The target was a phage N-6-adenine-methyltransferase from Spirabiliibacterium.

Target sequence: MKAGKSIKLKPKDYWSTPRDVFKGIERITSLRFELDACANAQNTKCSQFITEQQNTLATEWGRNRAVFMNPPYSKPLPFVERAIRARDEEDCNVAVLLNADTSTRWFNLIAEHAQEIFFITQGRVAFLDYRTGKAIRRNNRPQLIACFYNDSHKPWLDGQVTHYIPLKELINA

Starting nanobody, numbered sequentially rather than by an antibody scheme: EVQLVESGGGLVQAGESLRLSCAASGSIASFRLLGWYRQPPGKQREGVAAITRSGKTHYAESVKGRFAISKANAKNTVYLQMNSLRPEDTAVYYCKVTRKVKSYWGQGTQVTVSS

Predicted starting complex, target first:
């Protein structure tokens, strides 16, 4: 692969996850996230985070960490691949918030590798503009949460489990 | 496809021990998770014990301290040592192994504990 080719990011790639959605993801995964893998100082959900400049694709995440990632949506495939490697090579537990687009190559990886998949139903995530903190009203895509667990987390899962969770239930305890 | 055969079940009195074995038709060294589940009469199947590829173990609270899971990769076998058995441990016990995201189940072996 040529190392000089950069990913061209679109404005939607900078949308921030609402706090209530983040807390909902912690509840349904039974994880307390330690690292926000795609963030900046203004929008991070964790005290530790990796910025665009630091490049999460080329940075170690740390061993046995709980990691949240809301990656750029314009080219999700390398970020899904990075999450799988973090589980397999760094023993991480990773939750990835993505568009629910089942026809893509990166969804094929989710289908092959994730222990849990949560399709968010009955609403769409109200992402925030990280620059203002204000809700972005025009998210026109549904989301899912793809979960890549190490061997120790949720040992009673029976293979891959797919859930359908209404948005209201995700954001309410 | 992986085939699993449980053995070692039977009828015992409370306080006694049993050892269950689960022989796999192929290598177990690469499985992410191997475990034992049980289905008590009239109840749903529940997890009992699990062992990871690296050897870390997990137990249901109701069996912790009394049951011990182990594996022998060279024999493609996972074991469940069940000590201090109680009538409430009566169930059909199932072996399960997970490769990637797919799980394979055994046929089950009956354990009956009389008071």
């Amino acid at each position: 692969m040529k190392a000089g080719k950069s990913i061209k990011l679109k404005p939607k790639d900078y949308w921030s996850t609402p706090r209530d959605v983040f807390k909902g993801i912690e509840r349904i995964t039974s994880l307390r996230f330690e690292l926000d893998a795609c963030a900046n100082a203004q929008n991070t959900k964790c005290s530790q985070f990796i910025t665009e400049q630091q490049n999460t694709l080329a940075t170690e995440w740390g061993r046995n960490r709980a990691v949240f990632m809301n990656p750029p949506y314009s080219k999700p495939l390398p970020f899904v691949e990075r999450a799988i490697r973090a589980r397999d090579e760094e023993d991480c537990n990773v939750a990835v918030l993505l568009n629910a687009d089942t026809s893509t190559r990166w969804f094929n990886l989710i289908a092959e590798h994730a222990q849990e998949i949560f399709f968010i139903t009955q609403g769409r995530v109200a992402f925030l503009d990280y620059r203002t903190g204000k809700a972005i009203r025009r998210n026109n895509r549904p989301q899912l949460i793809a979960c890549f667990y190490n061997d120790s987390h949720k040992p009673w899962l029976d293979g891959q489990v797919t859930h359908y969770i209404p948005l209201k239930e995700l954001i309410n305890a | 496809e992986v085939q699993l055969v449980e053995s070692g079940g039977g009828l015992v009195q409370a306080g006694e021990s049993l050892r269950l074995s689960c022989a796999a038709s192929g290598s177990i060294a690469s499985f992410r998770l191997l475990g034992w589940y049980r289905q008590p009469p009239g109840k749903q199947r529940e997890g009992v014990a699990a062992i990871t590829r690296s050897g870390k173990t997990h137990y249901a609270e109701s069996v912790k301290g009394r049951f011990a899971i182990s594996k022998a990769n060279a024999k493609n076998t996972v074991y469940l040592q069940m000590n201090s058995l109680r009538p409430e441990d009566t169930a059909v016990y199932y072996c399960k192994v997970t490769r990637k995201v797919k799980s394979y189940w055994g046929q089950g072996t009956q354990v009956t504990v009389s008071s």

All structures and outcomes here were predicted by computation, not measured in an assay.

## Trial 1: Positions 33 and 58

Leu33Ile in CDR1 and His58Asn in CDR2 altered two residues resting on target Pro155; the histidine also touched target Ser152. The pair was likely a setback. The nanobody could not be placed reliably, though losing the histidine ring may have weakened packing on the proline.

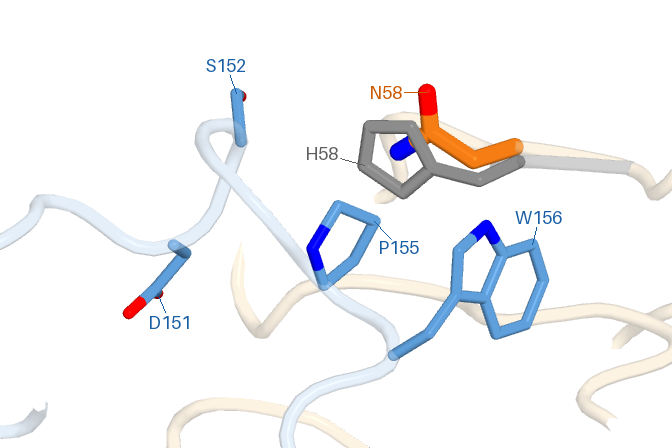
His58Asn near target Ser152 and Pro155, with the old side chain gray, the new one orange and target residues blue. Throughout, dashed lines are the polar contacts of just the one model drawn; the discussion ignores those that don't recur across predictions.

## Trial 2: Positions 32 and 103

Arg32Gln removed a CDR1 arginine lying against target Asp151, and Ser103Leu removed a CDR3 hydroxyl bonded to the backbone of target Gly159. The predicted interaction lost much of its strength against the baseline. No dependable pose emerged, so either the lost charge or the added bulk could have been responsible.

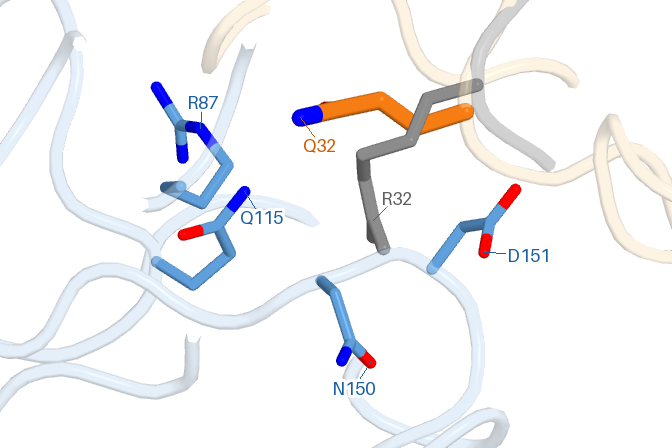
Arg32Gln with target Arg87, Gln115, Asn150 and Asp151.

## Trial 3: Positions 33 and 103

Leu33Val shortened the side chain on target Pro155, while Ser103Tyr replaced the serine bonded to target Gly159. With both changes, binding was expected to decrease. The binding geometry was uncertain, leaving no contacts to explain why.

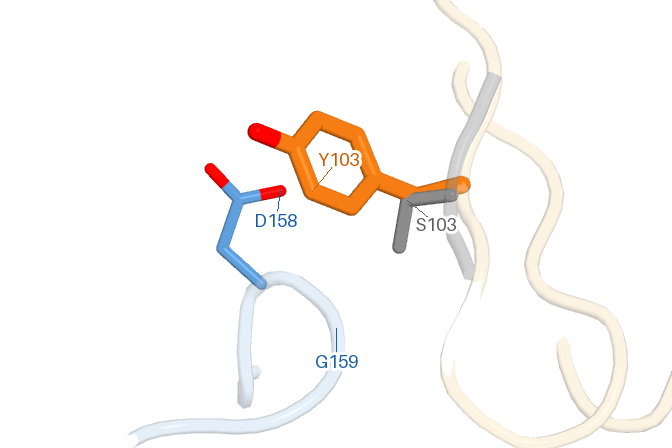
Ser103Tyr beside target Asp158 and Gly159.

## Trial 4: Positions 33 and 58 again

Leu33Arg and His58Phe replaced the leucine on target Pro155 and the histidine spanning target Ser152 and Pro155. Predicted engagement improved, and this variant became the baseline.

Binder Arg33 kept the proline contact and added a hydrogen bond to the backbone of target Asp151, while Phe58 covered the same residues as the histidine. Binder Lys96 lost its bond to the backbone of target Leu157. A nonpolar aromatic face generally suits proline, but the gain could have come from either change.

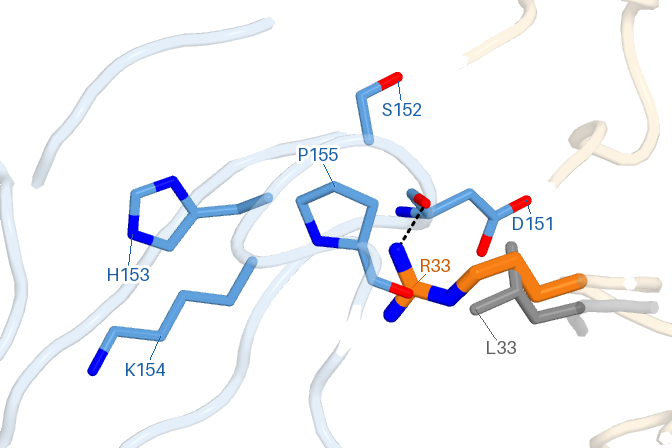
Leu33Arg along target Asp151 to Pro155.

## Trial 5: Positions 33, 56, 98 and 101

Arg33Leu withdrew the arginine bonded to target Asp151, Lys56Arg altered a residue grazing target Ser152, and Thr98Ile one with no regular partner. Val101Asn replaced a valine nestled against target Glu112, His113 and Ala114. Together they were likely a major setback.

Binder Leu33 retained only the target Pro155 contact, Arg56 still grazed Ser152, and Ile98 brushed target Leu157 and Gly159. Binder Lys96 gained packing on target Asp158. Asn101 kept its contact with target His113 and a main-chain bond to Gln160, but traded its other packing for a hydrogen bond to the Glu112 backbone. That polar bond may have been poor compensation for the lost nonpolar contact.

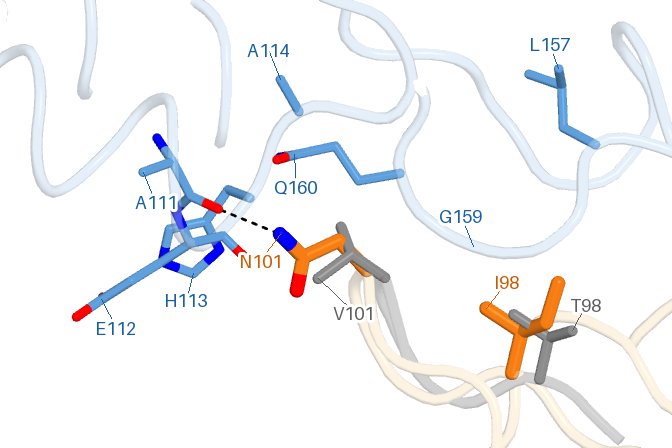
Val101Asn and Thr98Ile with target Glu112, His113, Leu157 and Gln160.

## Trial 6: Positions 32, 52, 100 and 103

Arg32Leu removed a salt bridge to target Asp151 and a hydrogen bond to the target Tyr149 backbone, and Thr52Arg enlarged another neighbor of Asp151. Lys100Gln altered a marginal contact with target His113 and Gln115, and Ser103Tyr replaced the partner of target Gly159. The modelled interaction was far weaker than the baseline's. Without a trustworthy pose, the missing salt bridge was only one plausible cause.

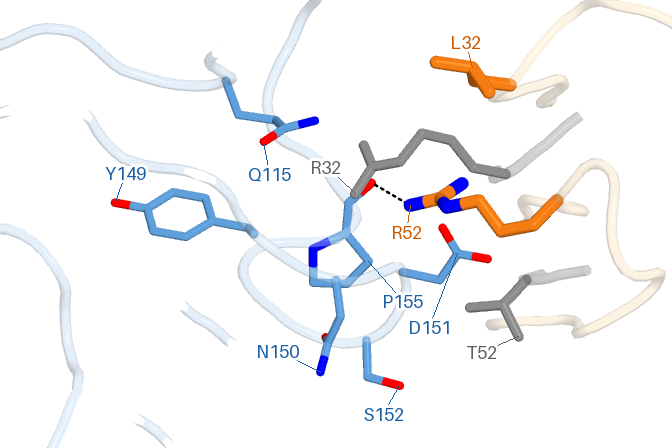
Arg32Leu and Thr52Arg around target Tyr149, Asp151 and Ser152.

## Trial 7: Positions 32, 33, 53 and 103

Arg32Lys, Arg33Gly and Arg53Lys replaced the arginines around target Asp151, where Arg32 and Arg53 formed salt bridges and Arg33 bonded to the backbone. Ser103Lys replaced the serine at target Gly159. Binding was expected to fall sharply. The complex was poorly defined; perhaps lysine could not reproduce arginine's hydrogen bonding, or glycine left target Pro155 uncovered.

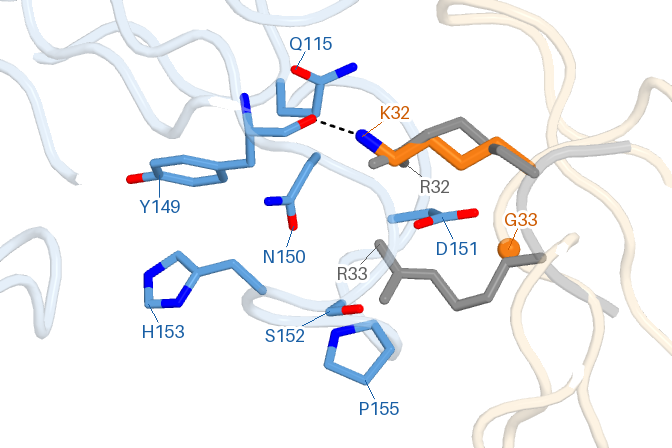
Arg32Lys and Arg33Gly with target Tyr149, Asp151 and Pro155.

## Trial 8: Positions 33, 54, 55 and 98

Arg33Ile exchanged the arginine touching target Asp151 and Pro155, while Ser54Lys, Gly55Asp and Thr98Ile altered residues without persistent target contacts. Computed engagement improved, and all four changes entered the baseline.

Binder Ile33 gave up the backbone bond but stayed on the proline. Lys54 formed a salt bridge with target Asp91, despite the like charge of target Arg63 nearby. Asp55 found no steady partner, and Ile98 skimmed target Leu157 and Gly159. Binder Tyr37 gained packing and a backbone hydrogen bond at target Trp156, and Lys96 recovered its bond to Leu157. The new salt bridge may have helped, though no change was tested alone.

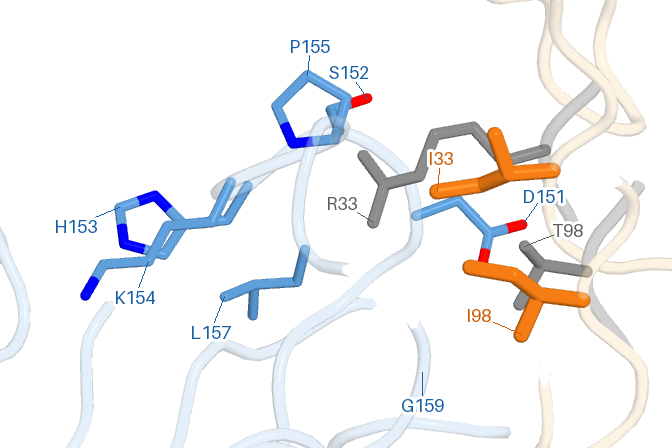
Arg33Ile and Thr98Ile with target Asp151, Pro155, Leu157 and Gly159.

## Trial 9: Positions 52 and 58

Thr52Arg lengthened a residue against target Asp151, and Phe58Ser removed the ring over target Ser152 and Pro155. This was likely a severe setback. No reliable arrangement was found, but crowding by arginine and lost aromatic packing were both reasonable suspects.

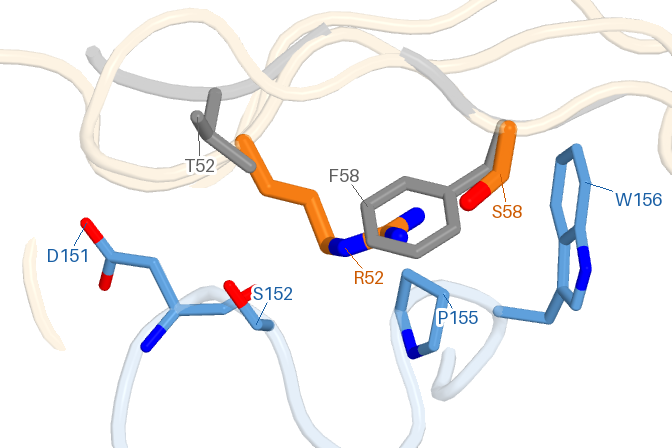
Thr52Arg and Phe58Ser laid onto the earlier design's pose, near target Asp151, Ser152, Pro155 and Trp156.

## Trial 10: Positions 33, 56, 58 and 103

Ile33Leu, Lys56Asn and Phe58Tyr altered the group covering target Ser152 and Pro155. Ser103Thr replaced a serine that by now touched and hydrogen-bonded to target Asp158. The predicted interaction lost considerable strength. Mostly conservative as these changes looked, they left no credible pose from which to identify a cause.

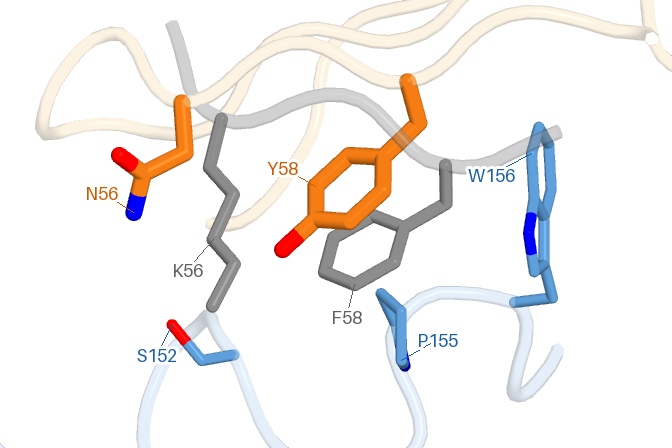
Phe58Tyr and Lys56Asn near target Ser152, Pro155 and Trp156.

## Trial 11: Positions 30, 57, 101 and 103

Ser30Thr and Thr57Leu affected residues with no stable target contact. Val101Ile enlarged the side chain against target Glu112, His113 and Gln160, and Ser103Ala removed the hydroxyl bonded to target Asp158. Binding was expected to increase, and the variant became the baseline.

Binder Ile101 preserved valine's contacts, including the main-chain bond to Gln160. Ala103 rested on Asp158 without a hydrogen bond, while Thr30 and Leu57 remained unengaged. The contacts offered no clear explanation for the gain, but suggested that the serine hydroxyl was dispensable.

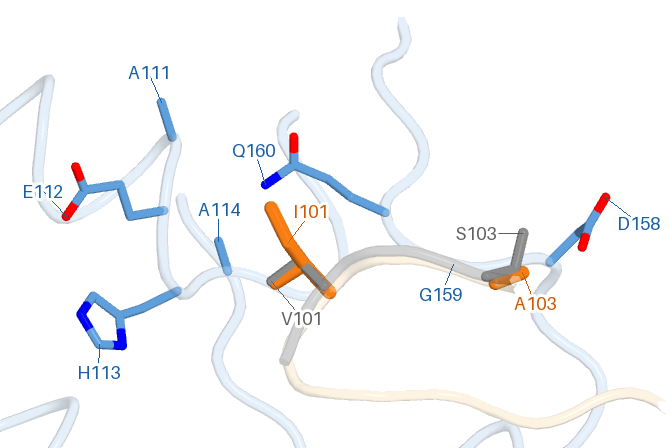
Val101Ile and Ser103Ala with target Glu112, His113, Asp158 and Gln160.

## Trial 12: Positions 33, 50, 58 and 101

Ile33Arg and Phe58Thr changed the partners of target Pro155, Ala50Met enlarged a residue on target Trp156, and Ile101Gln replaced the isoleucine against target Glu112, His113 and Gln160. Predicted engagement was greatly reduced.

Binder Arg33 bonded to the target backbone at Asp151, His153 and Lys154. Met50 and Thr58 both touched target Pro155 and Trp156, but position 58 lost Ser152. Gln101 kept the main-chain bond and gained a hydrogen bond to target Gln115, while its packing shrank to His113.

Binder Arg32 and Lys96 gained salt bridges to target Asp88 and Asp158, respectively. However, Arg32 left target Gln115 and approached the positive Arg87, and binder Trp105 lost its bond to Asp158. The added polar contacts apparently could not offset what was lost.

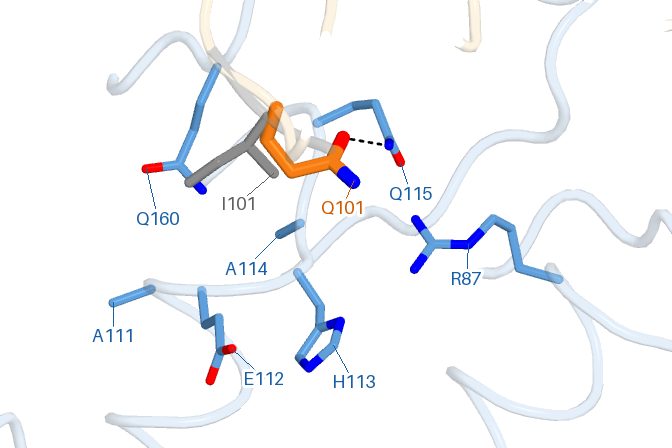
Ile101Gln among target Glu112, His113, Gln115 and Gln160.

## Trial 13: Positions 32 and 101

Arg32Gly removed the side chain engaging target Gln115, Tyr149 and Asp151, and Ile101Val trimmed the one on target Glu112, His113 and Gln160. The combination was likely a setback. Valine kept isoleucine's contacts, whereas glycine scarcely reached Asp151. Binder Arg53 also lost its salt bridge to that aspartate, although Ile33 gained contact with it. The disrupted arginine network seemed the likelier cause.

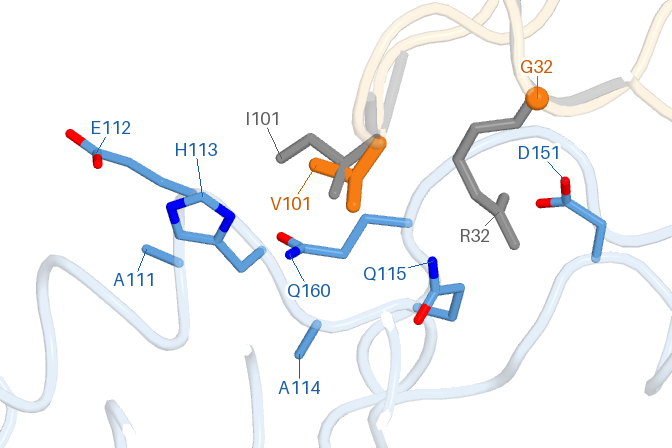
Ile101Val and Arg32Gly with target Glu112, His113, Gln115, Asp151 and Gln160.

## Trial 14: Positions 33, 53, 58 and 101

Ile33Gln and Phe58Tyr added polarity to the residues on target Pro155, Arg53Pro removed a salt bridge to target Asp151, and Ile101Trp enlarged the residue against target Glu112, His113 and Gln160. The computed interaction weakened drastically. The nanobody's placement was unresolved; proline may have distorted CDR2, or tryptophan may have been too bulky.

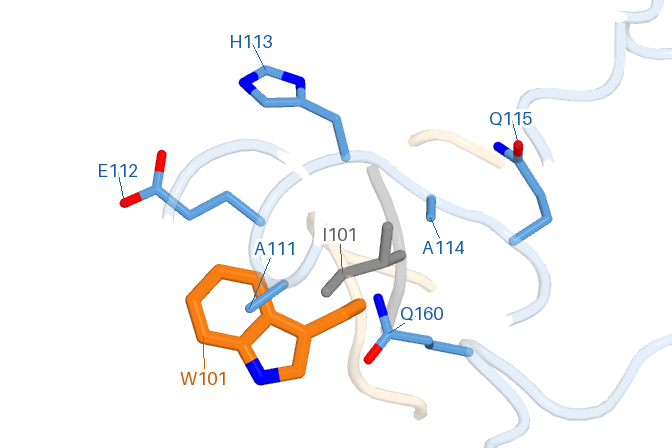
Ile101Trp near target Glu112, His113 and Gln160.

## Trial 15: Positions 30, 31, 55 and 101

Thr30Ser, Phe31Met and Asp55Gly changed residues lacking consistent target contacts, while Ile101Val shortened the side chain on target Glu112, His113 and Gln160. Binding was expected to stay about level, and the baseline was retained. Valine made the same contacts and the other three stayed unengaged, suggesting tolerance at those sites and supporting Arg32Gly as the main liability in trial 13.

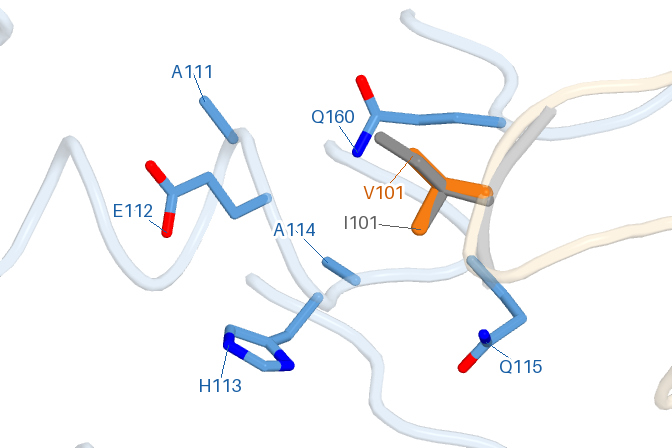
Ile101Val beside target Glu112, His113 and Gln160.

## What the predictions favored

The best design came from trial 11 and was predicted to bind far better than the start, with a confidently modelled interface. It carried Ser30Thr, Leu33Ile, Ser54Lys, Gly55Asp, Thr57Leu, His58Phe, Thr98Ile, Val101Ile and Ser103Ala.

Final sequence: EVQLVESGGGLVQAGESLRLSCAASGSIATFRILGWYRQPPGKQREGVAAITRKDKLFYAESVKGRFAISKANAKNTVYLQMNSLRPEDTAVYYCKVIRKIKAYWGQGTQVTVSS

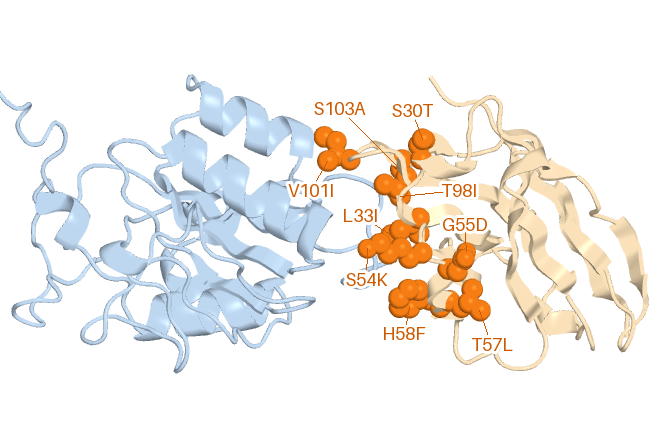
The whole final complex, with the target pale blue, the binder pale orange and side chains differing from the start as orange spheres.

Because changes came in groups, preferences at single positions remained inferences. Around target Asp151, the predictions favored arginines at binder positions 32 and 53 with a compact Thr52, and Lys54 offered a further salt bridge to target Asp91. Target Pro155 and Trp156 suited a largely nonpolar surface of binder Ile33, Phe58, Tyr37 and Ala50. Position 33 also accommodated arginine, but every variant replacing Phe58 fared much worse, even with tyrosine.

In CDR3, the predictions favored valine or isoleucine at 101, packed against target Glu112 and His113 and backbone-bonded to Gln160. They also favored a small alanine or serine at 103, with binder Lys96 and Trp105 holding target Leu157 and Asp158. The changes to avoid were those that accompanied predicted losses: removing Arg32, Arg53 or Phe58, placing arginine at 52, enlarging 103, and making 101 polar or very bulky.